# Fitting a minibinder to an MmcQ-like protein

The surface covered by this binder belonged to an MmcQ-like protein from Gammaproteobacteria. One loop offered a proline and a phenylalanine, another carried a histidine among largely polar neighbours, and nearby strands added both charged and hydrophobic side chains. Every structure and outcome here was computed, with no measurement of affinity behind it.

Target sequence: MNYQEAHQYLNEKPETREDFPFGKDVSVMKIKGKMFATLAQPKDGEPATMNLKCDPQEAIMLRDVFESVIPGYHMNKQHWNTVILDGTVPSGEIERMVDMSYGLVVKGLKVSLRKALETSHGQDAIYGALPTHENA

Starting binder, 71 residues: QEPLTRASARRILERYFERHGLELTERIIEKMLEFAKKRGIDTVAAFERMVRTLFDSGEEDIREWLRHLLQ

Computed backbone of the complex, before any changes:
Amino acid sequence: MNYQEAHQYLNEKPETREDFPFGKDVSVMKIKGKMFATLAQPKDGEPATMNLKCDPQEAIMLRDVFESVIPGYHMNKQHWNTVILDGTVPSGEIERMVDMSYGLVVKGLKVSLRKALETSHGQDAIYGALPTHENA
Amino acid sequence: QEPLTRASARRILERYFERHGLELTERIIEKMLEFAKKRGIDTVAAFERMVRTLFDSGEEDIREWLRHLLQ
């Protein structure tokens, strides 16, 4: 997955808003005002990078499996990974990590905002990378 | 579009740090201004948008980010 493919996939998440709070070279993807991803343009021969929120245990596992998945740059390393878009991480795996980040951030929204998203888009569109079981 | 100054940056940072029970130091203000300048963030509105985005990520995330900023 390259920069353009990542940018497209991120913007396809329901009600995603793109912002540039850290300057024009870094896209910050927000859902209801909360950041769920950053996407940095490739620079000086270096590949694009993406920051994604992740479950702490899975974040460690992903870093062990993929050399191009590293502790979150400028982020809480327990909850964020950086993915280097150098072609070594499969696109399906990157999509799953994006979907997880999105779902985790939506789960942390205020209840009224979270329920509005669920009503408008359905559980599968919001939580596709997370368990589909009812939280009982 | 009000130009960013040290005074306006301090006012913004004081609100967010106080709200979250964090200690604001002169070093943090200097580092935040350096960070903003390197990224072309030179208005009060743009600076507050940057700060809000960081604090909206959550208290644990902002504490870790501040540790990296101060290194």

In the starting model, the binder gathered Phe35, Arg39, Ile41, Met50, Thr53 and Leu54 around target Phe22, while its Arg49 formed a salt bridge with target Asp19. Further along, binder Asp61, Glu64 and Trp65 met the target loop carrying His74 and Asn76.

## D61T and W65Q

The first candidate combined D61T with W65Q, and predicted affinity decreased sharply. In the binder loop before helix 4, Asp61 had hydrogen-bonded to target Asn76 and Trp80, while Trp65 in that helix had rested against target His74. The variant could not be placed reliably on the target. Losing the carboxylate, the large ring or both may have been responsible.

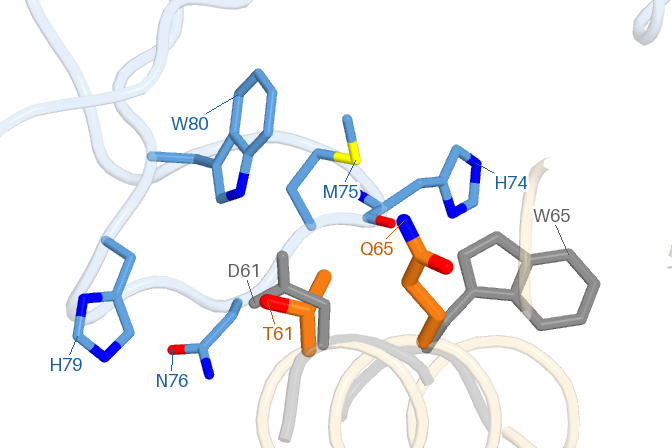
D61T and W65Q overlaid on the earlier pose near target His74, Asn76 and Trp80, with old side chains gray, new ones orange and target residues blue. Here and below, any dashes link polar atoms that lie close in one sampled model; some don't hold up in repeat predictions, and the text doesn't count them.

## I41F and L54M

I41F with L54M also came out far behind the starting design in the prediction. Binder Ile41, in a loop, and Leu54, in helix 3, had both touched target Phe22. Their replacements were still hydrophobic, yet no dependable binding arrangement emerged, suggesting that shape mattered around this ring.

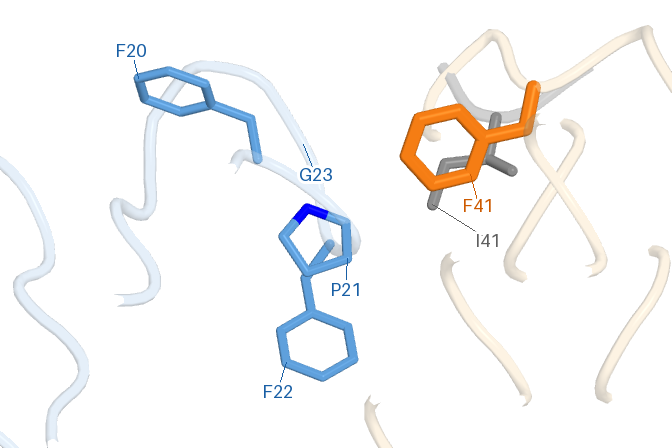
I41F beside target Phe20, Pro21, Phe22 and Gly23.

## E59D and H68D

Together, E59D and H68D were predicted to stabilize the complex. In binder helix 4, His68 had only grazed target His74 and Lys77, whereas Asp68 formed a salt bridge with the positively charged lysine. Binder loop position 59 had no persistent contact before or after, but the backbone of nearby Asp56 gained a hydrogen bond to target Lys34. The charge pairing was a plausible explanation, though it was never tested alone. Both substitutions were carried forward.

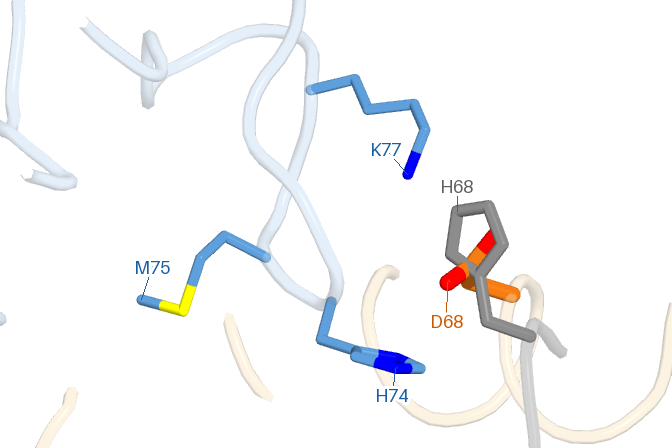
H68D near target His74, Met75 and Lys77.

## M32F and E60Y

With M32F and E60Y added, predicted affinity increased greatly. In the binder loop, Glu60 had merely brushed target Asn76 and His79. Tyr60 lay against target Phe22, Met35 and Met75, a hydrophobic patch well suited to a ring. Position 32, in binder helix 2, made no lasting target contact in either form, although an indirect contribution remained possible.

The binder also shifted. Its Asp59 now touched target Met35, hydrogen-bonded to target Trp80 and paired backbone to backbone with target Asn76. Binder Thr53 and Asp56 released target Lys30 and Lys34, respectively. This candidate became the best design so far.

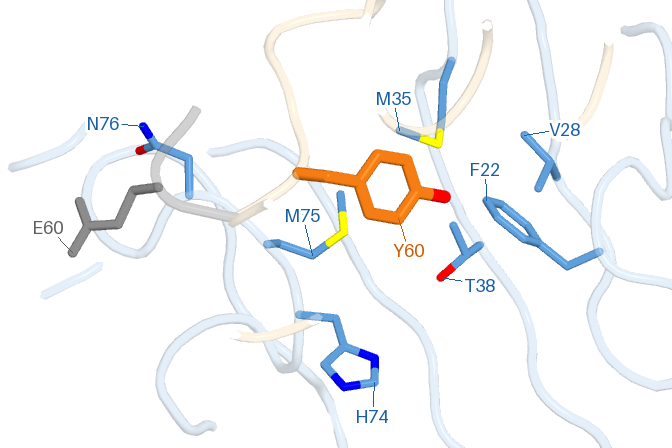
E60Y near target Phe22, Met35 and Met75, with the old binder overlaid on the new pose.

## F35I and D61E

Against that new reference, F35I with D61E was predicted to destabilize the complex severely. Binder Glu61 preserved the backbone hydrogen bond to target His74 and the contact with Met75. In binder helix 2, Ile35 still met target Phe22 and also reached Pro21. However, binder Arg39 left target Phe22, and Arg49 lost its salt bridge, so the cost may have arisen away from the substituted positions.

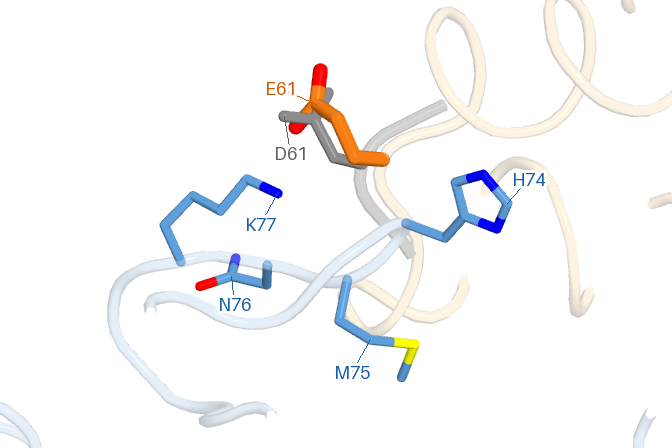
D61E alongside target His74, Met75, Asn76 and Lys77.

## E14R and V51M

E14R and V51M left predicted affinity essentially unchanged. These positions, in binder helices 1 and 3, had no sustained contact with the target before or after, which probably explained why even a charge reversal was tolerated. Neither substitution was kept.

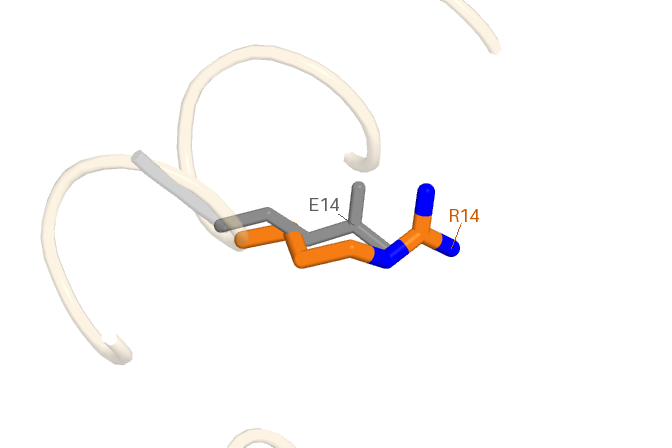
E14R, with no target residue close enough to be drawn.

## E64N and D68L

The candidate carrying E64N and D68L fell far behind in the prediction. In the best design so far, Glu64 made the salt bridge to target Lys77 and a hydrogen bond to the backbone of target His74, while Asp68 hydrogen-bonded to target Tyr73 and His74. The shorter, neutral Asn64 scarcely reached the lysine, and Leu68 touched both rings without hydrogen bonding. This edge of the site appeared to favor acidic partners.

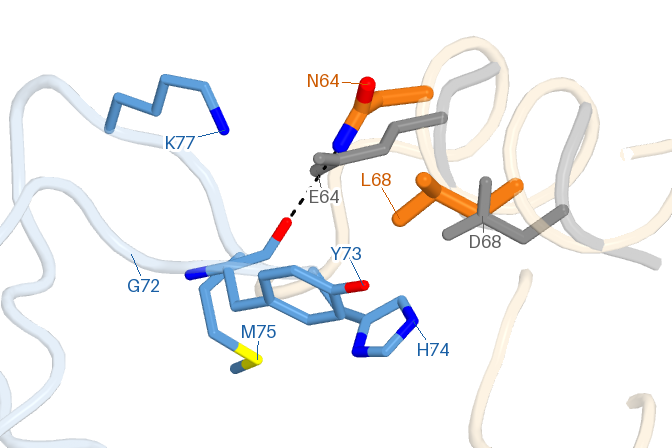
E64N and D68L facing target Tyr73, His74 and Lys77.

## R49Y and M50Q

A large decrease in predicted affinity followed R49Y and M50Q in binder helix 3. Tyr49 offered no replacement for the salt bridge to target Asp19. Met50 had covered target Pro21 and Phe22, but the polar Gln50 only skimmed the proline. Binder Ile41 and Thr53 also came away from target Phe22, suggesting that the surrounding cluster had loosened.

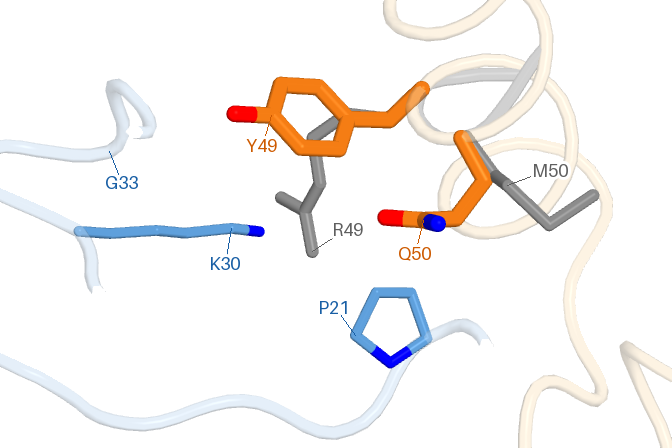
R49Y and M50Q near target Pro21, Lys30 and Gly33, with the old binder overlaid on the new pose.

## M50I and D59E

M50I paired with D59E was predicted to destabilize the complex substantially. Binder Glu59 retained the aspartate's contacts and even added a salt bridge to target Lys53. Meanwhile, binder Ile50 lost target Pro21, and binder Ile41 and Leu54 lost target Phe22. Isoleucine branches close to the backbone and may have fitted the cluster poorly, although the longer acid could also have carried a cost.

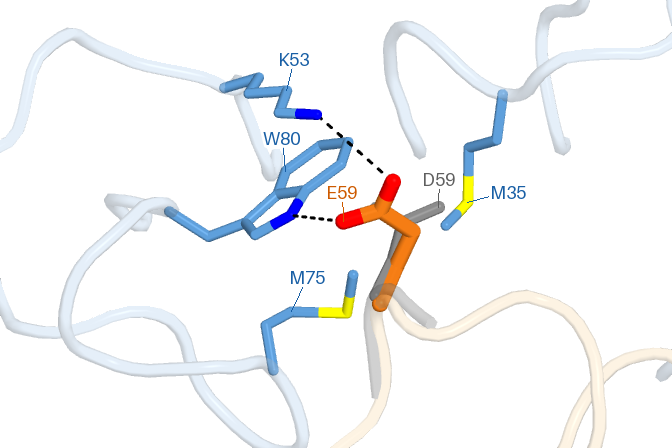
D59E among target Met35, Lys53, Met75 and Trp80.

## L54E and E64L

Predicted affinity dropped steeply with L54E and E64L, and the model gave no trustworthy placement. The first substitution put a charge where binder Leu54 had met target Phe22. The second removed the acid that had engaged target His74 and Lys77. Either chemical mismatch could have accounted for the result.

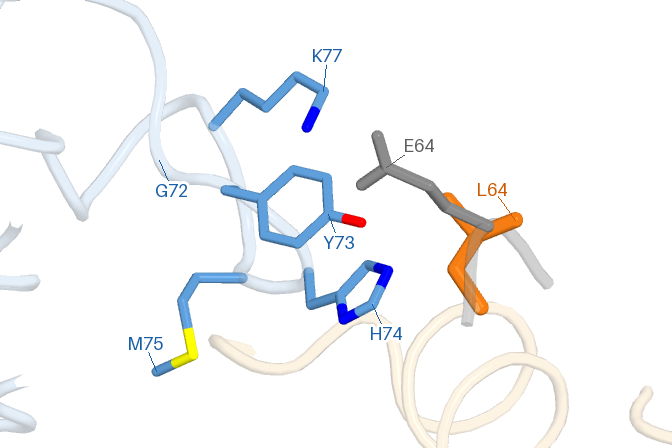
E64L near target Tyr73, His74 and Lys77.

## L54V and Y60L

L54V with Y60L came out about level with the best design so far in the prediction. Binder Val54 still reached target Phe22, while Leu60 kept target Met75 but gave up Phe22 and Met35. The hydrogen bond from binder Asp59 to target Trp80 also disappeared. Apparently neither that bond nor a ring at position 60 was essential in this combination. The pair was not adopted.

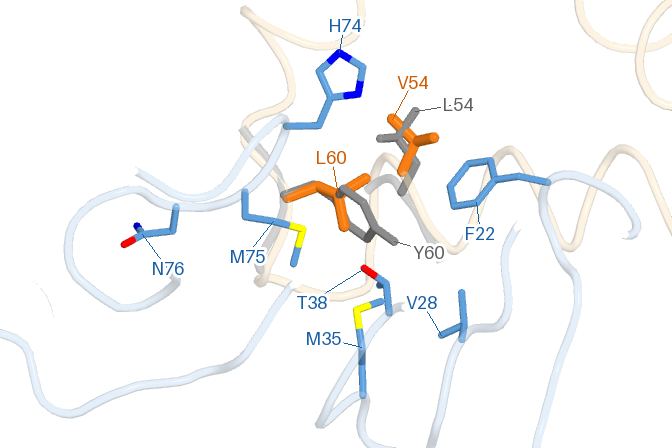
L54V and Y60L beside target Phe22, Met35 and Met75.

## D59L and E64Q

The prediction put D59L with E64Q far behind. Binder Leu59 held on to target Met35 and the backbone of Asn76 but lost all contact with Trp80. Binder Gln64 still leaned on target His74, without the hydrogen bond or the salt bridge to Lys77. Since both replacements roughly preserved size, the missing charges were a reasonable suspect.

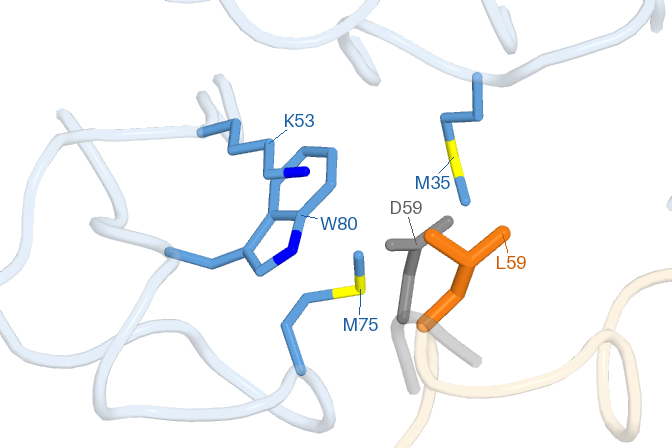
D59L near target Met35, Lys53 and Trp80.

## R39L and D59Y

R39L and D59Y brought a large fall in predicted affinity. Binder Leu39 maintained contact with target Phe22, and Tyr59 lay against target Met35 and Trp80, though without the hydrogen bond to the latter. Elsewhere, binder Phe35 and Ile41 lost target Phe22, and binder Asp61 lost target Met75. Accommodating the new side chains may have disturbed both halves of the interface.

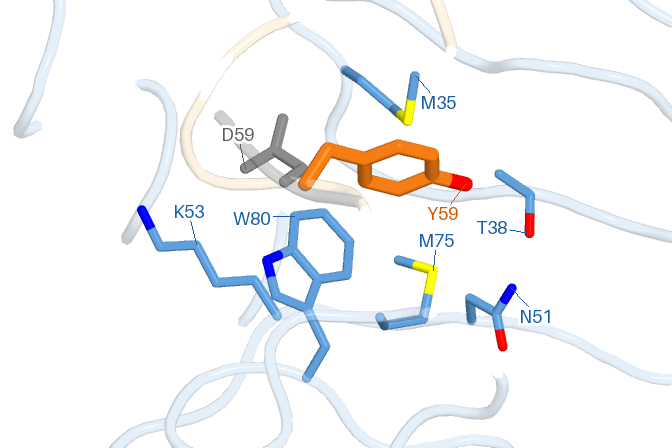
D59Y among target Met35, Lys53, Met75 and Trp80.

## D59E and Y60E

Two neighbouring loop substitutions, D59E and Y60E, were predicted to destabilize the complex greatly. Binder Glu59 made no persistent contact, and Glu60 exchanged the tyrosine's hydrophobic contacts for a backbone hydrogen bond to target Asn76. The binder shifted, recovering its earlier links to target Lys30 and Lys34 while losing hydrogen bonds to the His74 backbone. This reversal suggested that a hydrophobic residue at binder position 60 helped hold the newer pose.

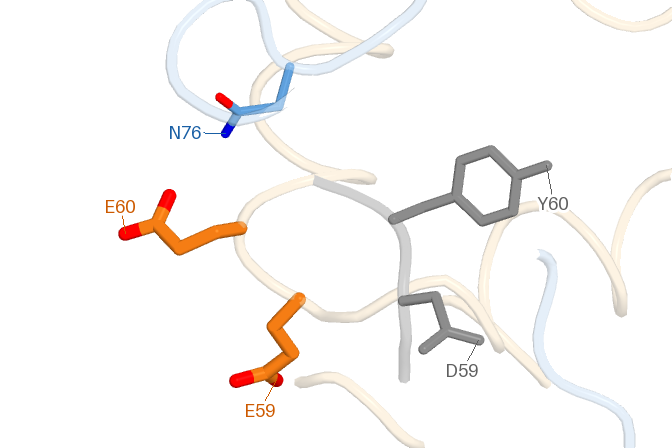
D59E and Y60E near target Asn76, with the old binder overlaid on the new pose.

## T53M and D68Y

For T53M with D68Y, predicted affinity was much lower. In binder helix 3, Met53 kept target Pro21 and Phe22 and extended to Met35. Binder Tyr68 touched target His74 but lacked the aspartate's hydrogen bonds to that residue and Tyr73, and binder Asp61 slipped off target Met75. Those losses may have outweighed the added hydrophobic contact.

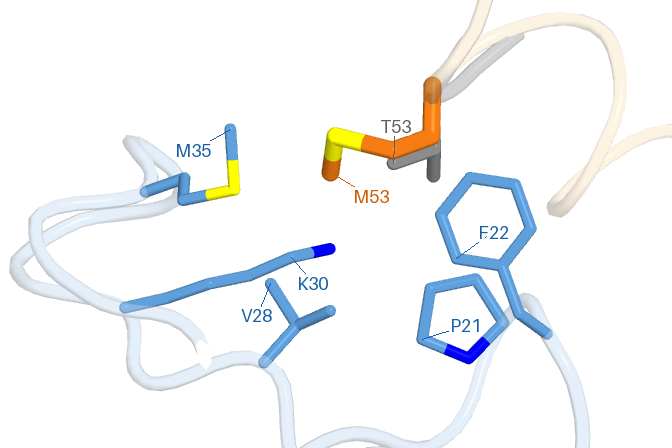
T53M beside target Pro21, Phe22 and Met35.

## E64F and D68H

E64F and D68H finished a long way behind in the prediction. Both new rings in binder helix 4 met target His74, and His68 still hydrogen-bonded to it. Gone, however, were the polar links to target Tyr73, Lys77 and the His74 backbone. Covering the histidine seemed a poor replacement for what the acids had supplied.

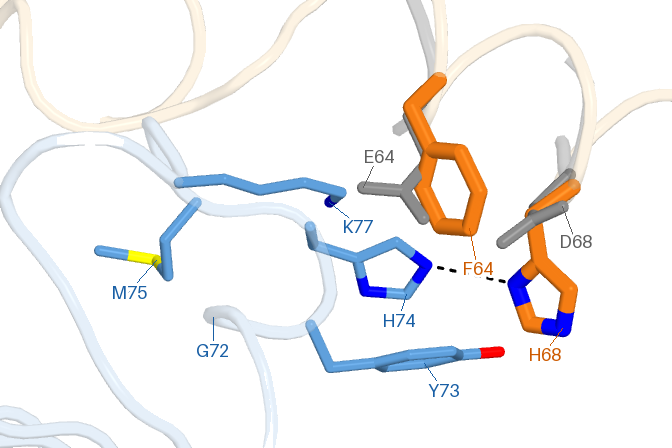
E64F and D68H opposite target Tyr73, His74 and Lys77.

## R39P and E64K

Combining R39P with E64K decreased predicted affinity sharply. Binder Pro39 lost target Phe22 and only brushed Gly23, and proline also tends to disrupt helices. Binder Lys64 stayed against target His74 but put a positive charge where target Lys77 had found a negative partner. A new salt bridge from binder Lys38 to target Asp25 evidently did not compensate.

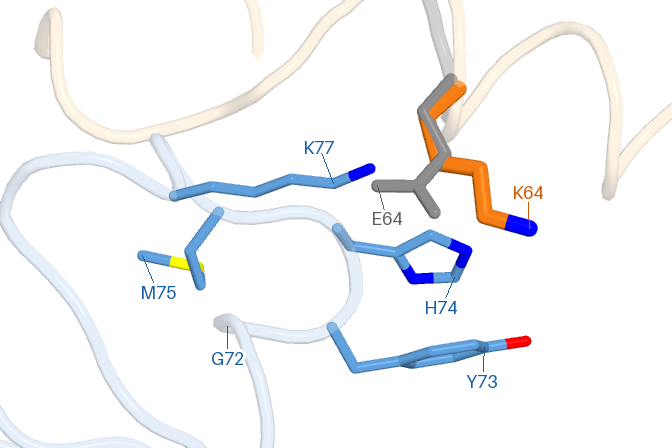
E64K near target His74 and Lys77.

## R39N and M50L

R39N and M50L made no appreciable difference to predicted affinity. Binder Asn39 still touched target Phe22, and Leu50 reproduced the methionine's contacts with target Pro21 and Phe22, although binder Leu54 lost that ring. The cluster seemed able to absorb this rearrangement. The best design so far remained in place.

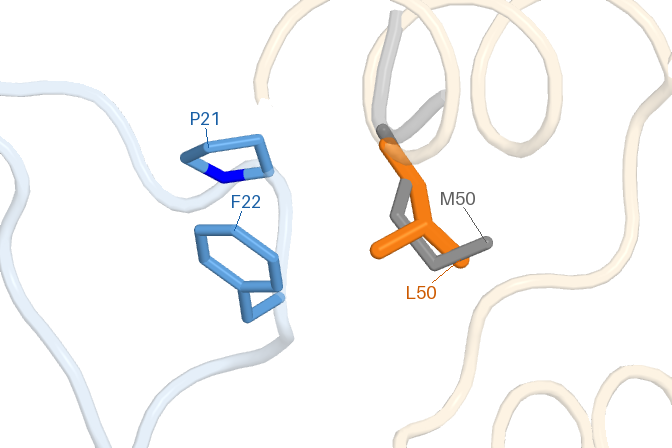
M50L beside target Pro21 and Phe22.

## W65L and D68H

W65L with D68H was predicted to destabilize the complex strongly. Binder Trp65 had spanned target Phe22 and His74, linking the two loops, whereas the smaller Leu65 hardly reached the histidine. Binder His68 touched target His74 but this time made no hydrogen bond. Both losses could have contributed.

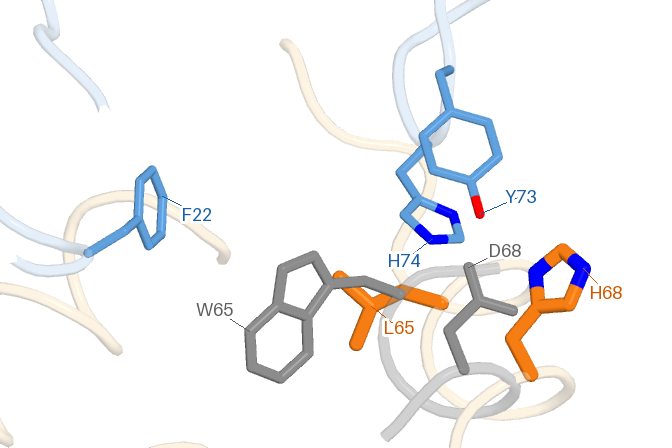
W65L and D68H near target Phe22, Tyr73 and His74.

## The design with M32F, E59D, E60Y and H68D

The best design overall was the fourth candidate, which came out far ahead of the start in the prediction and had a confidently modelled interface.

Final sequence: QEPLTRASARRILERYFERHGLELTERIIEKFLEFAKKRGIDTVAAFERMVRTLFDSGDYDIREWLRDLLQ

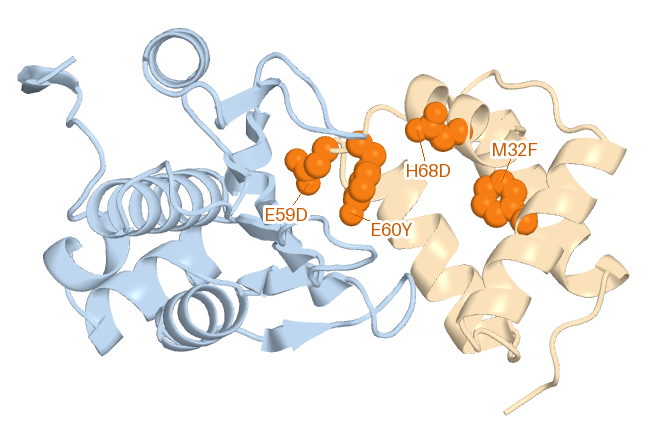
The whole final complex, with the target pale blue, the binder pale orange and the side chains that differ from the start as orange spheres.

## What this target wanted from a binder

Because substitutions came in pairs, preferences at single positions remained inferences. Around target Pro21 and Phe22, the predictions favored a close, largely hydrophobic fit from binder Phe35, Ile41, Met50, Thr53 and Leu54, flanked by Arg39 and by Arg49 pairing with target Asp19. Asn39 with Leu50 was tolerated in the binder, as was Val54 with Leu60.

In the binder loop, they favored a hydrophobic side chain at 60 facing target Met75, between short aspartates at 59 and 61 whose backbones bonded to target Asn76 and His74. In helix 4, they favored a broad ring at 65 spanning both target loops, with acids at 64 and 68 engaging target Tyr73, His74 and Lys77.

The predictions argued against charges at binder positions 54 and 60, against replacing the helix 4 acids, and against buying a new contact at the expense of the fit around target Phe22.